Scientist: What surface does this minibinder cover on its target, a WGR domain-containing protein from Myxococcota?

The target sequence is MPATGSDRSTPRYFEFVEGTSSKFWEIRLDGDSVRTRYGKIGTSGQQTLKDFDSADKATKEYDKLVAEKTKKGYEEKAGPSGGDDHYDEIEE

The starting binder, 91 residues long, is SLYRLRALEALKARIIKRAKASKDASDEFVRKVEVQLDNIIADYEKSEDSLKQILVDIIDDLLEFVASQSNGYKDFYKELKALKKEVKALQ

This is the structural model for those sequences.
């Protein structure tokens, strides 16, 4: 996928692999909400949804979480979803 | 296997007991932890990893869930980190 920058509205996929640890973490900004998916690489994982009073607050949380994961050593990858592939719809 | 199932049930029981004992934990939070923990455990049903690694990964996934909660549940989070250390130390 030839994307040249990050778009908060599409899922961004990260991995952390050290020793026997192999984790993924995925994040998407959805208006006033931040959605994540996480778990062991190769599993479906779990999802979170956190609602905020405003899109500005959701964006600030999104940026904070990306910075925290990057600092821990998560590296962004092309995720299993790739591009604008569809996934199970979640209302909103 | 039967011993894997027993270890998972023991881990779950221990986690739920600690969630119930946490000063920050409402009945609603404990219910959320139990549901989430069941969902996490199900992700490892077909895993071929060692039992120790499966237990560690379950605790890690739960730590992510707890960190995602609005008030952070700092005491319970610290207890889960201690539990992870204990499990990693098993032979």
């Amino acid at each position: 996928m030839p994307a040249t920058g990050s778009d908060r509205s599409t899922p961004r996929y990260f991995e952390f692999v050290e020793g026997t640890s192999s984790k993924f973490w995925e994040i998407r900004l959805d208006g006033d909400s931040v959605r994540t998916r996480y778990g062991k690489i190769g599993t479906s994982g779990q999802q979170t949804l956190k609602d905020f009073d405003s899109a500005d607050k959701a964006t600030k949380e999104y940026d904070k979480l990306v910075a925290e994961k990057t600092k821990k050593g998560y590296e962004e990858k092309a995720g299993p979803s790739g591009g604008d592939d569809h996934y199970d719809e979640i209302e909103e | 296997s039967l011993y894997r199932l027993r270890a998972l049930e023991a881990l779950k029981a221990r986690i739920i007991k600690r969630a119930k004992a946490s000063k920050d934990a409402s009945d609603e939070f404990v219910r959320k932890v139990e549901v989430q923990l069941d969902n996490i455990i199900a992700d490892y049903e077909k895993s071929e990893d060692s039992l120790k690694q499966i237990l560690v990964d379950i605790i890690d996934d739960l730590l992510e869930f707890v960190a995602s909660q609005s008030n952070g549940y700092k005491d319970f989070y610290k207890e889960l980190k201690a539990l992870k250390k204990e499990v990693k130390a098993l032979q």

Colleague: It covers a face made mostly of strands, with adjoining loops and part of a helix, where lysines lie among polar and aromatic side chains. The binder meets it mainly with its second and third helices. Every structure and binding outcome here is computed, and none is measured.

Scientist: What does S68G do in the binder's third helix?

Colleague: It is predicted to be tolerated, with affinity about level. Ser68 rests against the target's Thr48, whereas glycine, lacking a side chain, only grazes target Lys50. That serine contact seems to add little. The starting binder remains the best design so far.

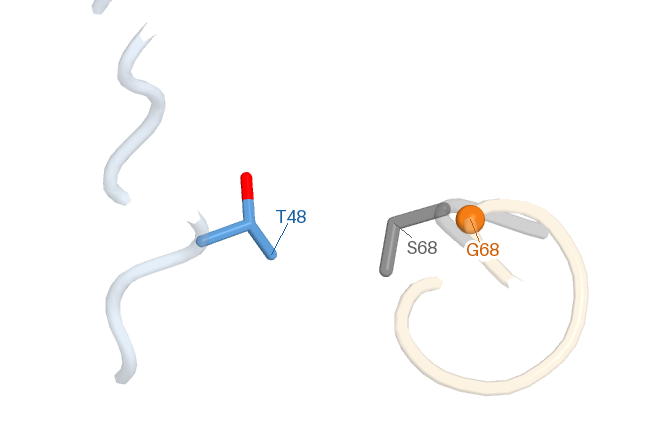
The S68G change near target Thr48, with the old side chain in gray, the new residue in orange and the target in blue. Each close-up shows one of several predicted models, with close polar atoms joined by dashes; only those that persist from model to model count as bonds in the text.

Scientist: And Y44D in the second helix, with F65Q in the third?

Colleague: Predicted affinity falls sharply, and the binder can no longer be placed reliably. Beforehand, Tyr44 lies against target Lys40 and Phe65 brushes target Tyr38. Replacing both rings with polar groups may weaken packing at the interface or within the binder, but their effects can't be separated. Neither change is kept.

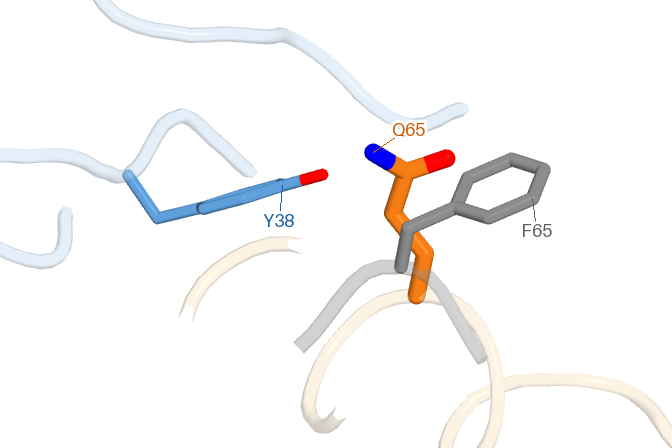
The F65Q change beside target Tyr38, with the variant laid onto the earlier design's pose.

Scientist: What about D43H in the second helix, plus D61E and E64Y in the third?

Colleague: That set is predicted to be severely damaging and is dropped. In the starting binder, Asp43 contacts the target's Thr43 and hydrogen-bonds to its Gln46 and Gly45 backbone. Asp61 and Glu64 both meet target Tyr38, and Glu64 forms a salt bridge with target Lys69. The new design has no dependable placement, perhaps because it gives up negative charge opposite a lysine-rich surface.

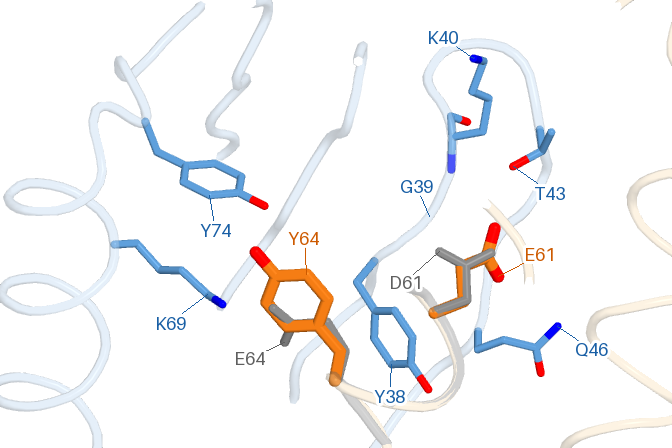
The E64Y and D61E changes overlaid on the earlier pose, near target Tyr38, Lys40 and Lys69.

Scientist: How do D27P and Q36V in the second helix fare with S50D in the following loop?

Colleague: Predicted affinity rises, making this the best design so far. Position 27 has no lasting target contact before or after. Val36 gives up the glutamine's hydrogen bonds to target Tyr38 and Gln46 and only skims Gln46, while Asp50 gains a contact with target Thr20. Elsewhere, binder Asp57 and Glu64 gain hydrogen bonds to target Ser21 and Trp25 respectively, and binder Asp43 loses its bond to Gln46. The third helix may sit better, though no single change can take the credit.

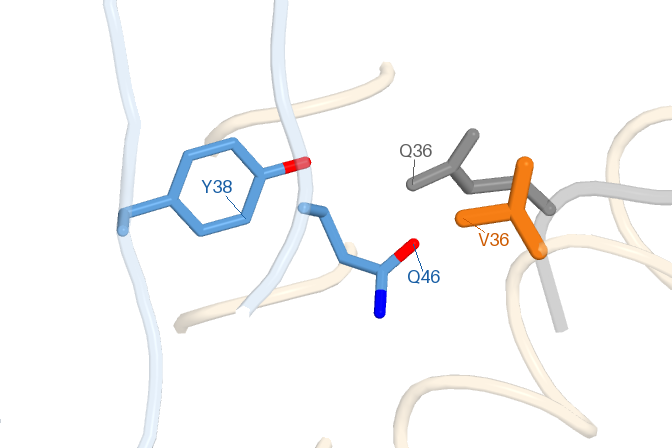
The Q36V change beside target Tyr38 and Gln46.

Scientist: Building on that, what comes of D43Y, Y44Q and D50N?

Colleague: Together they are predicted to be very damaging, so they aren't kept. The original residues, in the second helix and the loop, touch the target's Thr43, Lys40 and Thr20 respectively. With all three replaced, no convincing bound arrangement emerges. Lost charge or altered bulk could be responsible.

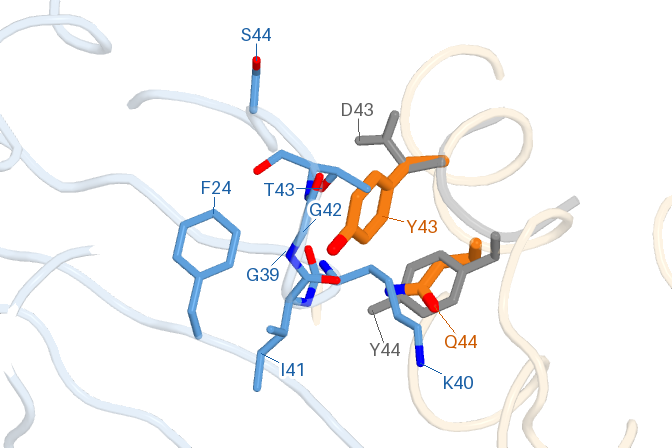
The D43Y and Y44Q changes superimposed on the earlier pose, near target Lys40 and Thr43.

Scientist: Suppose Y44R is paired with E64D?

Colleague: There is a large fall in predicted affinity, and the pair is discarded. Arginine brings positive charge to where Tyr44 meets target Lys40. Aspartate keeps the charge of Glu64 but may be too short for its contacts with target Trp25, Tyr38 and Lys69. Both explanations are inferences, since the binder's position becomes uncertain.

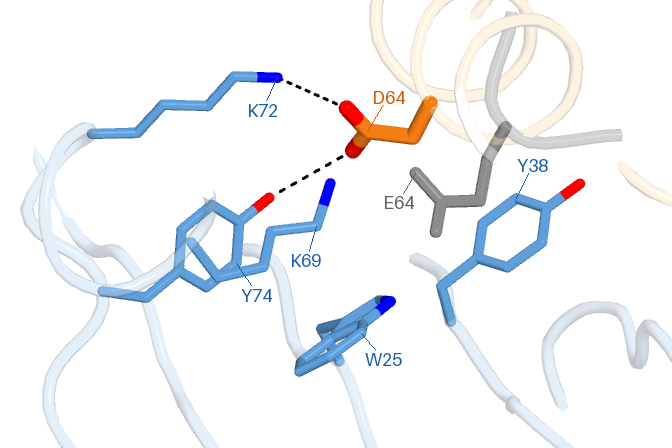
The E64D change among target Trp25, Tyr38 and Lys69.

Scientist: What does S68G do in the present background?

Colleague: Here it is predicted to be advantageous, and it joins the best design so far. The serine's contact with target Thr48 gives way to glancing contacts along Thr48, Leu49 and Lys50. These don't readily explain the gain. Since the same change is neutral in the starting binder, its value apparently depends on the surrounding sequence.

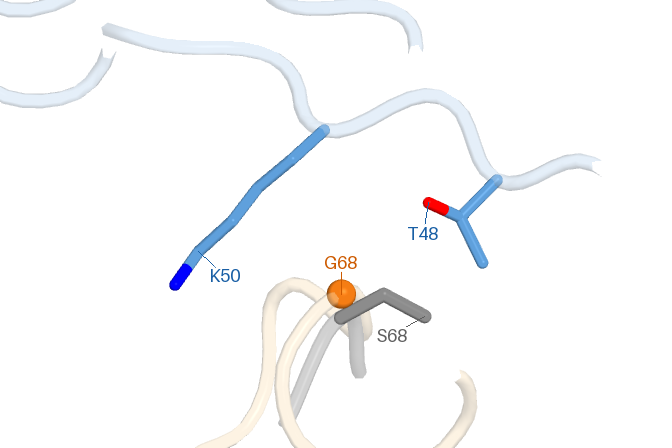
The S68G change near target Thr48 and Lys50.

Scientist: And I40P, within the second helix?

Colleague: Predicted affinity falls steeply, so isoleucine stays. Ile40 leans against target Gln46, and with proline there the binder has no trustworthy placement. Proline lacks the backbone hydrogen needed for helical hydrogen bonding, so it probably distorts the helix as well as removing that contact.

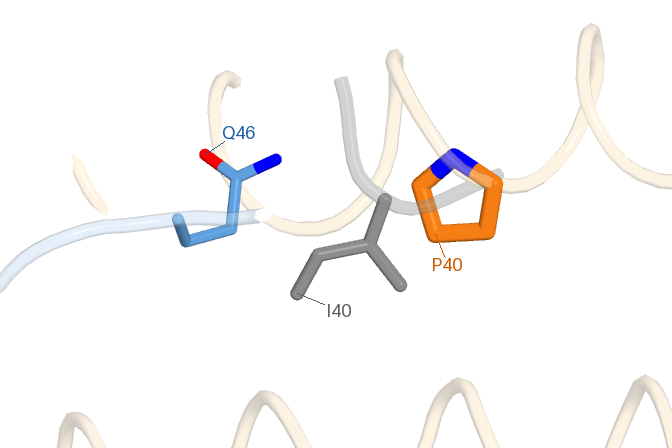
The I40P change beside target Gln46, laid onto the earlier pose.

Scientist: How does a design with Y44H, D49V and D61E compare?

Colleague: It is predicted to be highly damaging and is set aside. The binder's loop residue Asp49 touches target Thr20 and forms a salt bridge with Lys40, which valine cannot do. The other changes alter the residues lying against target Lys40 and Tyr38. The resulting complex is too uncertain to show which matters most.

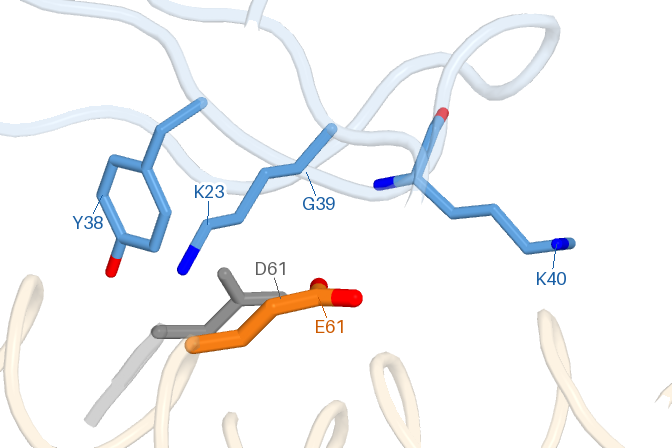
The D61E change near target Lys23, Tyr38 and Lys40.

Scientist: What about D57N alone, in the third helix?

Colleague: Predicted affinity falls, and aspartate is retained. Asparagine preserves the hydrogen bond to target Ser21 and the contact with Lys23, but loses the salt bridge to that lysine. Binder Asp49 also loses its bridge to target Lys40, although binder Tyr44 gains a hydrogen bond to the Lys40 backbone. Because asparagine and aspartate are so alike in shape, charge is the likely difference.

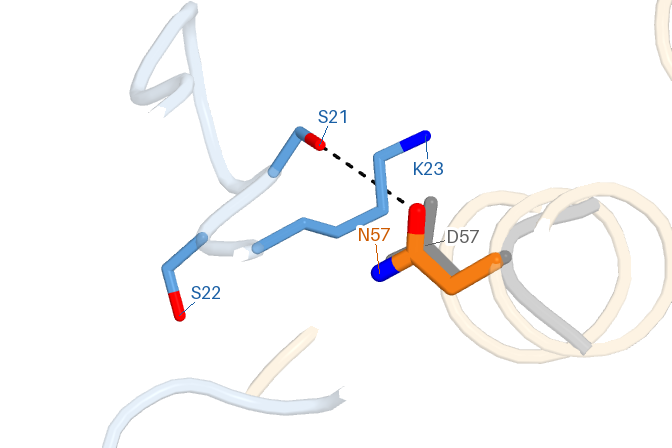
The D57N change beside target Ser21, Ser22 and Lys23.

Scientist: And D43Q by itself?

Colleague: This change is predicted to be damaging and isn't carried forward. Asp43 simply rests against target Thr43. Glutamine keeps that contact, reaches target Gly45, and hydrogen-bonds to both Thr43 and the Gly45 backbone. The contacts therefore don't explain the loss. Removing a negative charge may cost more than the added bonds return.

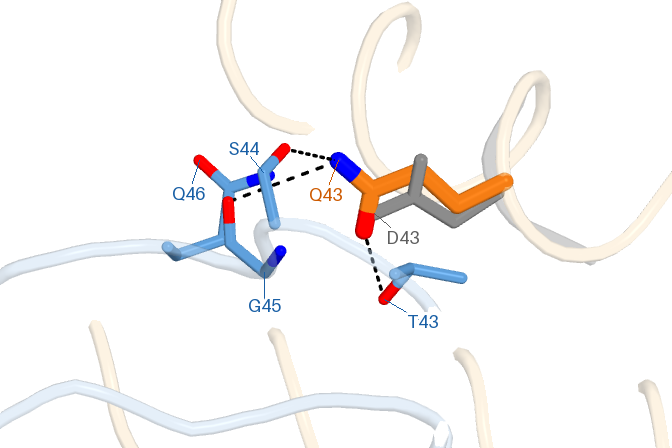
The D43Q change alongside target Thr43, Gly45 and Gln46.

Scientist: What happens with D49Q and D57L together?

Colleague: Modelled affinity falls a long way, and both are dropped. Asp49 and Asp57 pair with the target's Lys40 and Lys23 respectively, and Asp57 also hydrogen-bonds to target Ser21. Neither replacement is charged, and a leucine side chain cannot hydrogen-bond, which may be why the binder finds no clear seat.

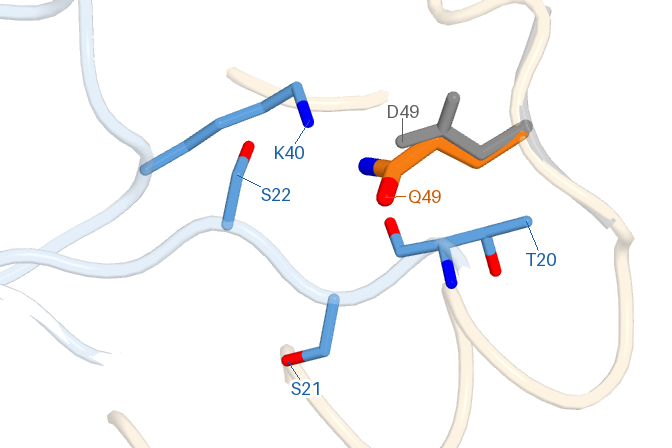
The D49Q change overlaid on the earlier pose, near target Thr20 and Lys40.

Scientist: How about D60E in the third helix, with S70N in the loop beyond it?

Colleague: The pair is predicted to be advantageous and gives the best design so far. Glu60 keeps the aspartate's salt bridge to target Lys23. Where Ser70 only brushes target Lys50 and Asp51, Asn70 hydrogen-bonds to both the backbone and side chain of Asp51. Binder Val36 also settles against target Gln46, while binder Asp57 loses its bridge to Lys23. The longer amide plausibly secures this edge of the interface, but neither change is tested alone.

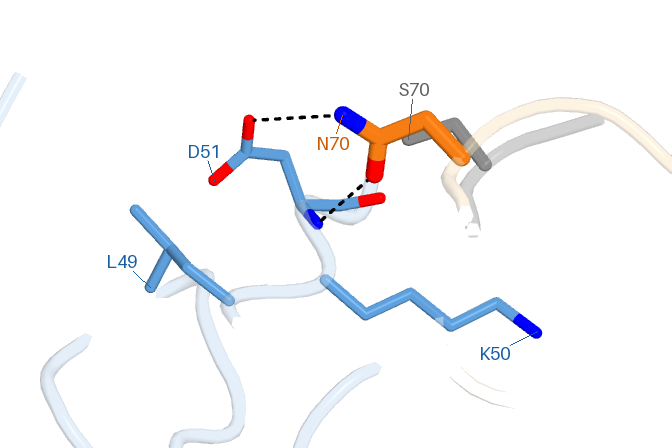
The S70N change beside target Leu49, Lys50 and Asp51.

Scientist: What follows from D57P and F65N, both in the third helix?

Colleague: Predicted affinity falls heavily, so neither stays. Asp57 hydrogen-bonds to target Ser21 and touches Lys23, whereas proline scarcely reaches Ser21. Asn65 lies against target Tyr38 but lacks the hydrogen bond that the Phe65 backbone makes to it. The binder shifts, separating its Val36 and Ile40 from target Gln46 and its Asp49 from target Thr20. A helix distorted by proline could account for such distant losses, though F65N may contribute.

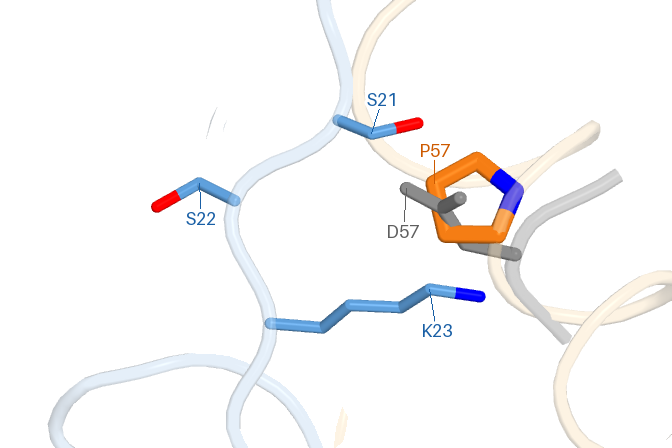
The D57P change near target Ser21, Ser22 and Lys23.

Scientist: And S47M, in the loop between those two helices?

Colleague: It is predicted to be damaging, and serine remains. Either residue contacts target Lys40, but with methionine, binder Asp49 loses touch with target Thr20. The larger side chain may nudge the loop out of position.

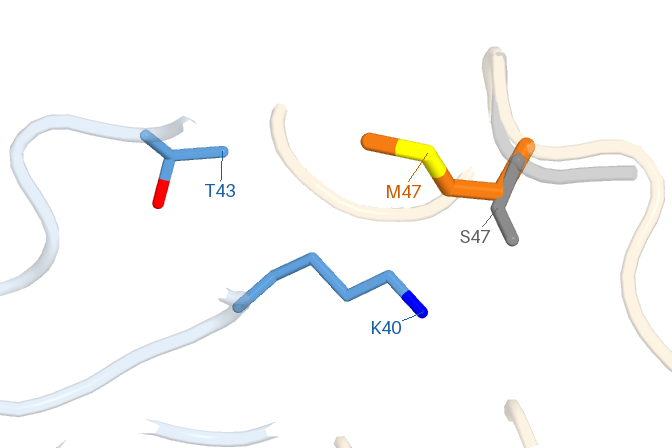
The S47M change beside target Lys40 and Thr43.

Scientist: What does E64H do on its own?

Colleague: Expected affinity falls greatly, so glutamate stays. Glu64 lies against target Trp25 and Tyr38, hydrogen-bonds to Trp25 and forms a salt bridge with Lys69. Histidine still touches Tyr38 and Lys69 but makes neither polar interaction. The site seems to favor both negative charge and reach, consistent with the designs containing tyrosine or aspartate here.

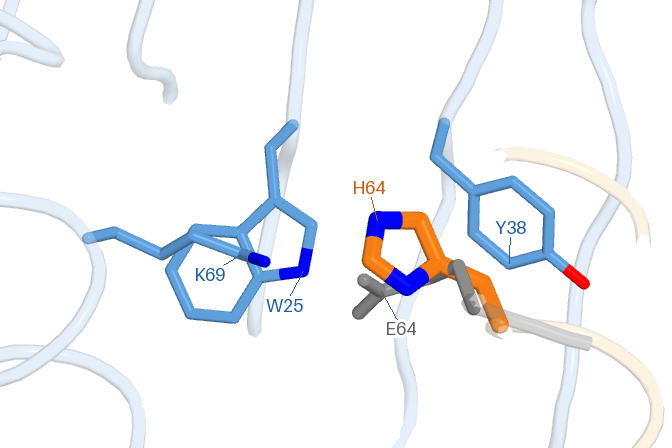
The E64H change among target Trp25, Tyr38 and Lys69.

Scientist: What about combining D43H, D49W and D57Y?

Colleague: That is predicted to be strongly damaging and isn't adopted. Asp43 meets target Thr43, Asp49 meets target Thr20 and Lys40, and Asp57 meets target Ser21 and Lys23. With rings replacing these small acids, the binder's placement is unresolved. Crowding and lost charge are both plausible causes.

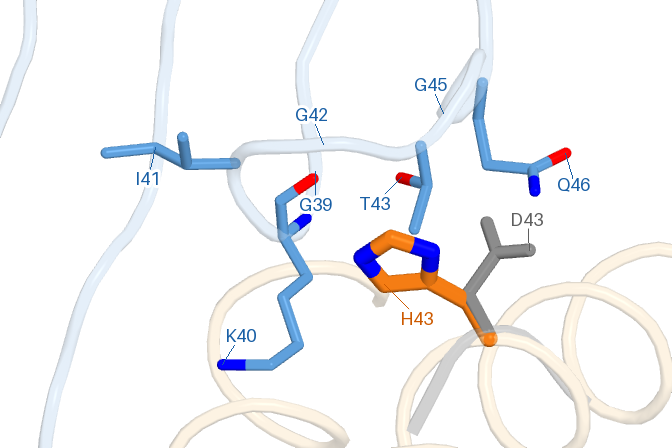
The D43H change superimposed on the earlier pose, near target Thr43, Gly45 and Gln46.

Scientist: Which design is best overall?

Colleague: The one carrying D27P, Q36V, S50D, D60E, S68G and S70N. Its predicted affinity is far above that of the start, and its interface is modelled with confidence.

Its sequence is SLYRLRALEALKARIIKRAKASKDASPEFVRKVEVVLDNIIADYEKSEDDLKQILVDIIEDLLEFVAGQNNGYKDFYKELKALKKEVKALQ

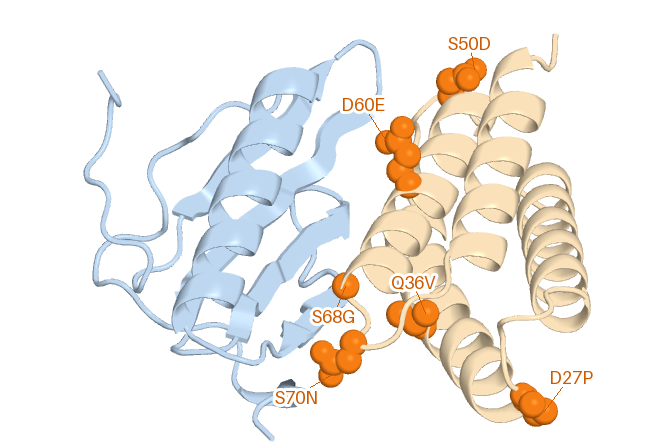
The whole final complex, with the target in pale blue, the binder in pale orange and the side chains that differ from the start as orange spheres.

Scientist: So what does this target want from a binder?

Colleague: The predictions favor acidic side chains facing its lysines. The clearest case is binder Glu64, which reaches target Trp25, Tyr38 and Lys69. Single changes also support aspartate at binder position 57, beside target Ser21 and Lys23, and at 43, beside target Thr43. Binder Asp49 and Glu60 supply salt bridges to Lys40 and Lys23, though neither position is varied alone.

Around those charges, the favored design sets Val36 and Ile40 against target Gln46, and Tyr44 and a small Ser47 against target Lys40. Its Phe65 backbone bonds to target Tyr38 and its Asn70 amide to target Asp51, while glycine at 68 helps in a suitable background. The predictions argue against proline within the contacting stretches of helix, methionine at 47, and neutral replacements for the interface acids, even ones that add hydrogen bonds. Every design replacing Tyr44 or Phe65 also fares poorly, although always alongside other changes.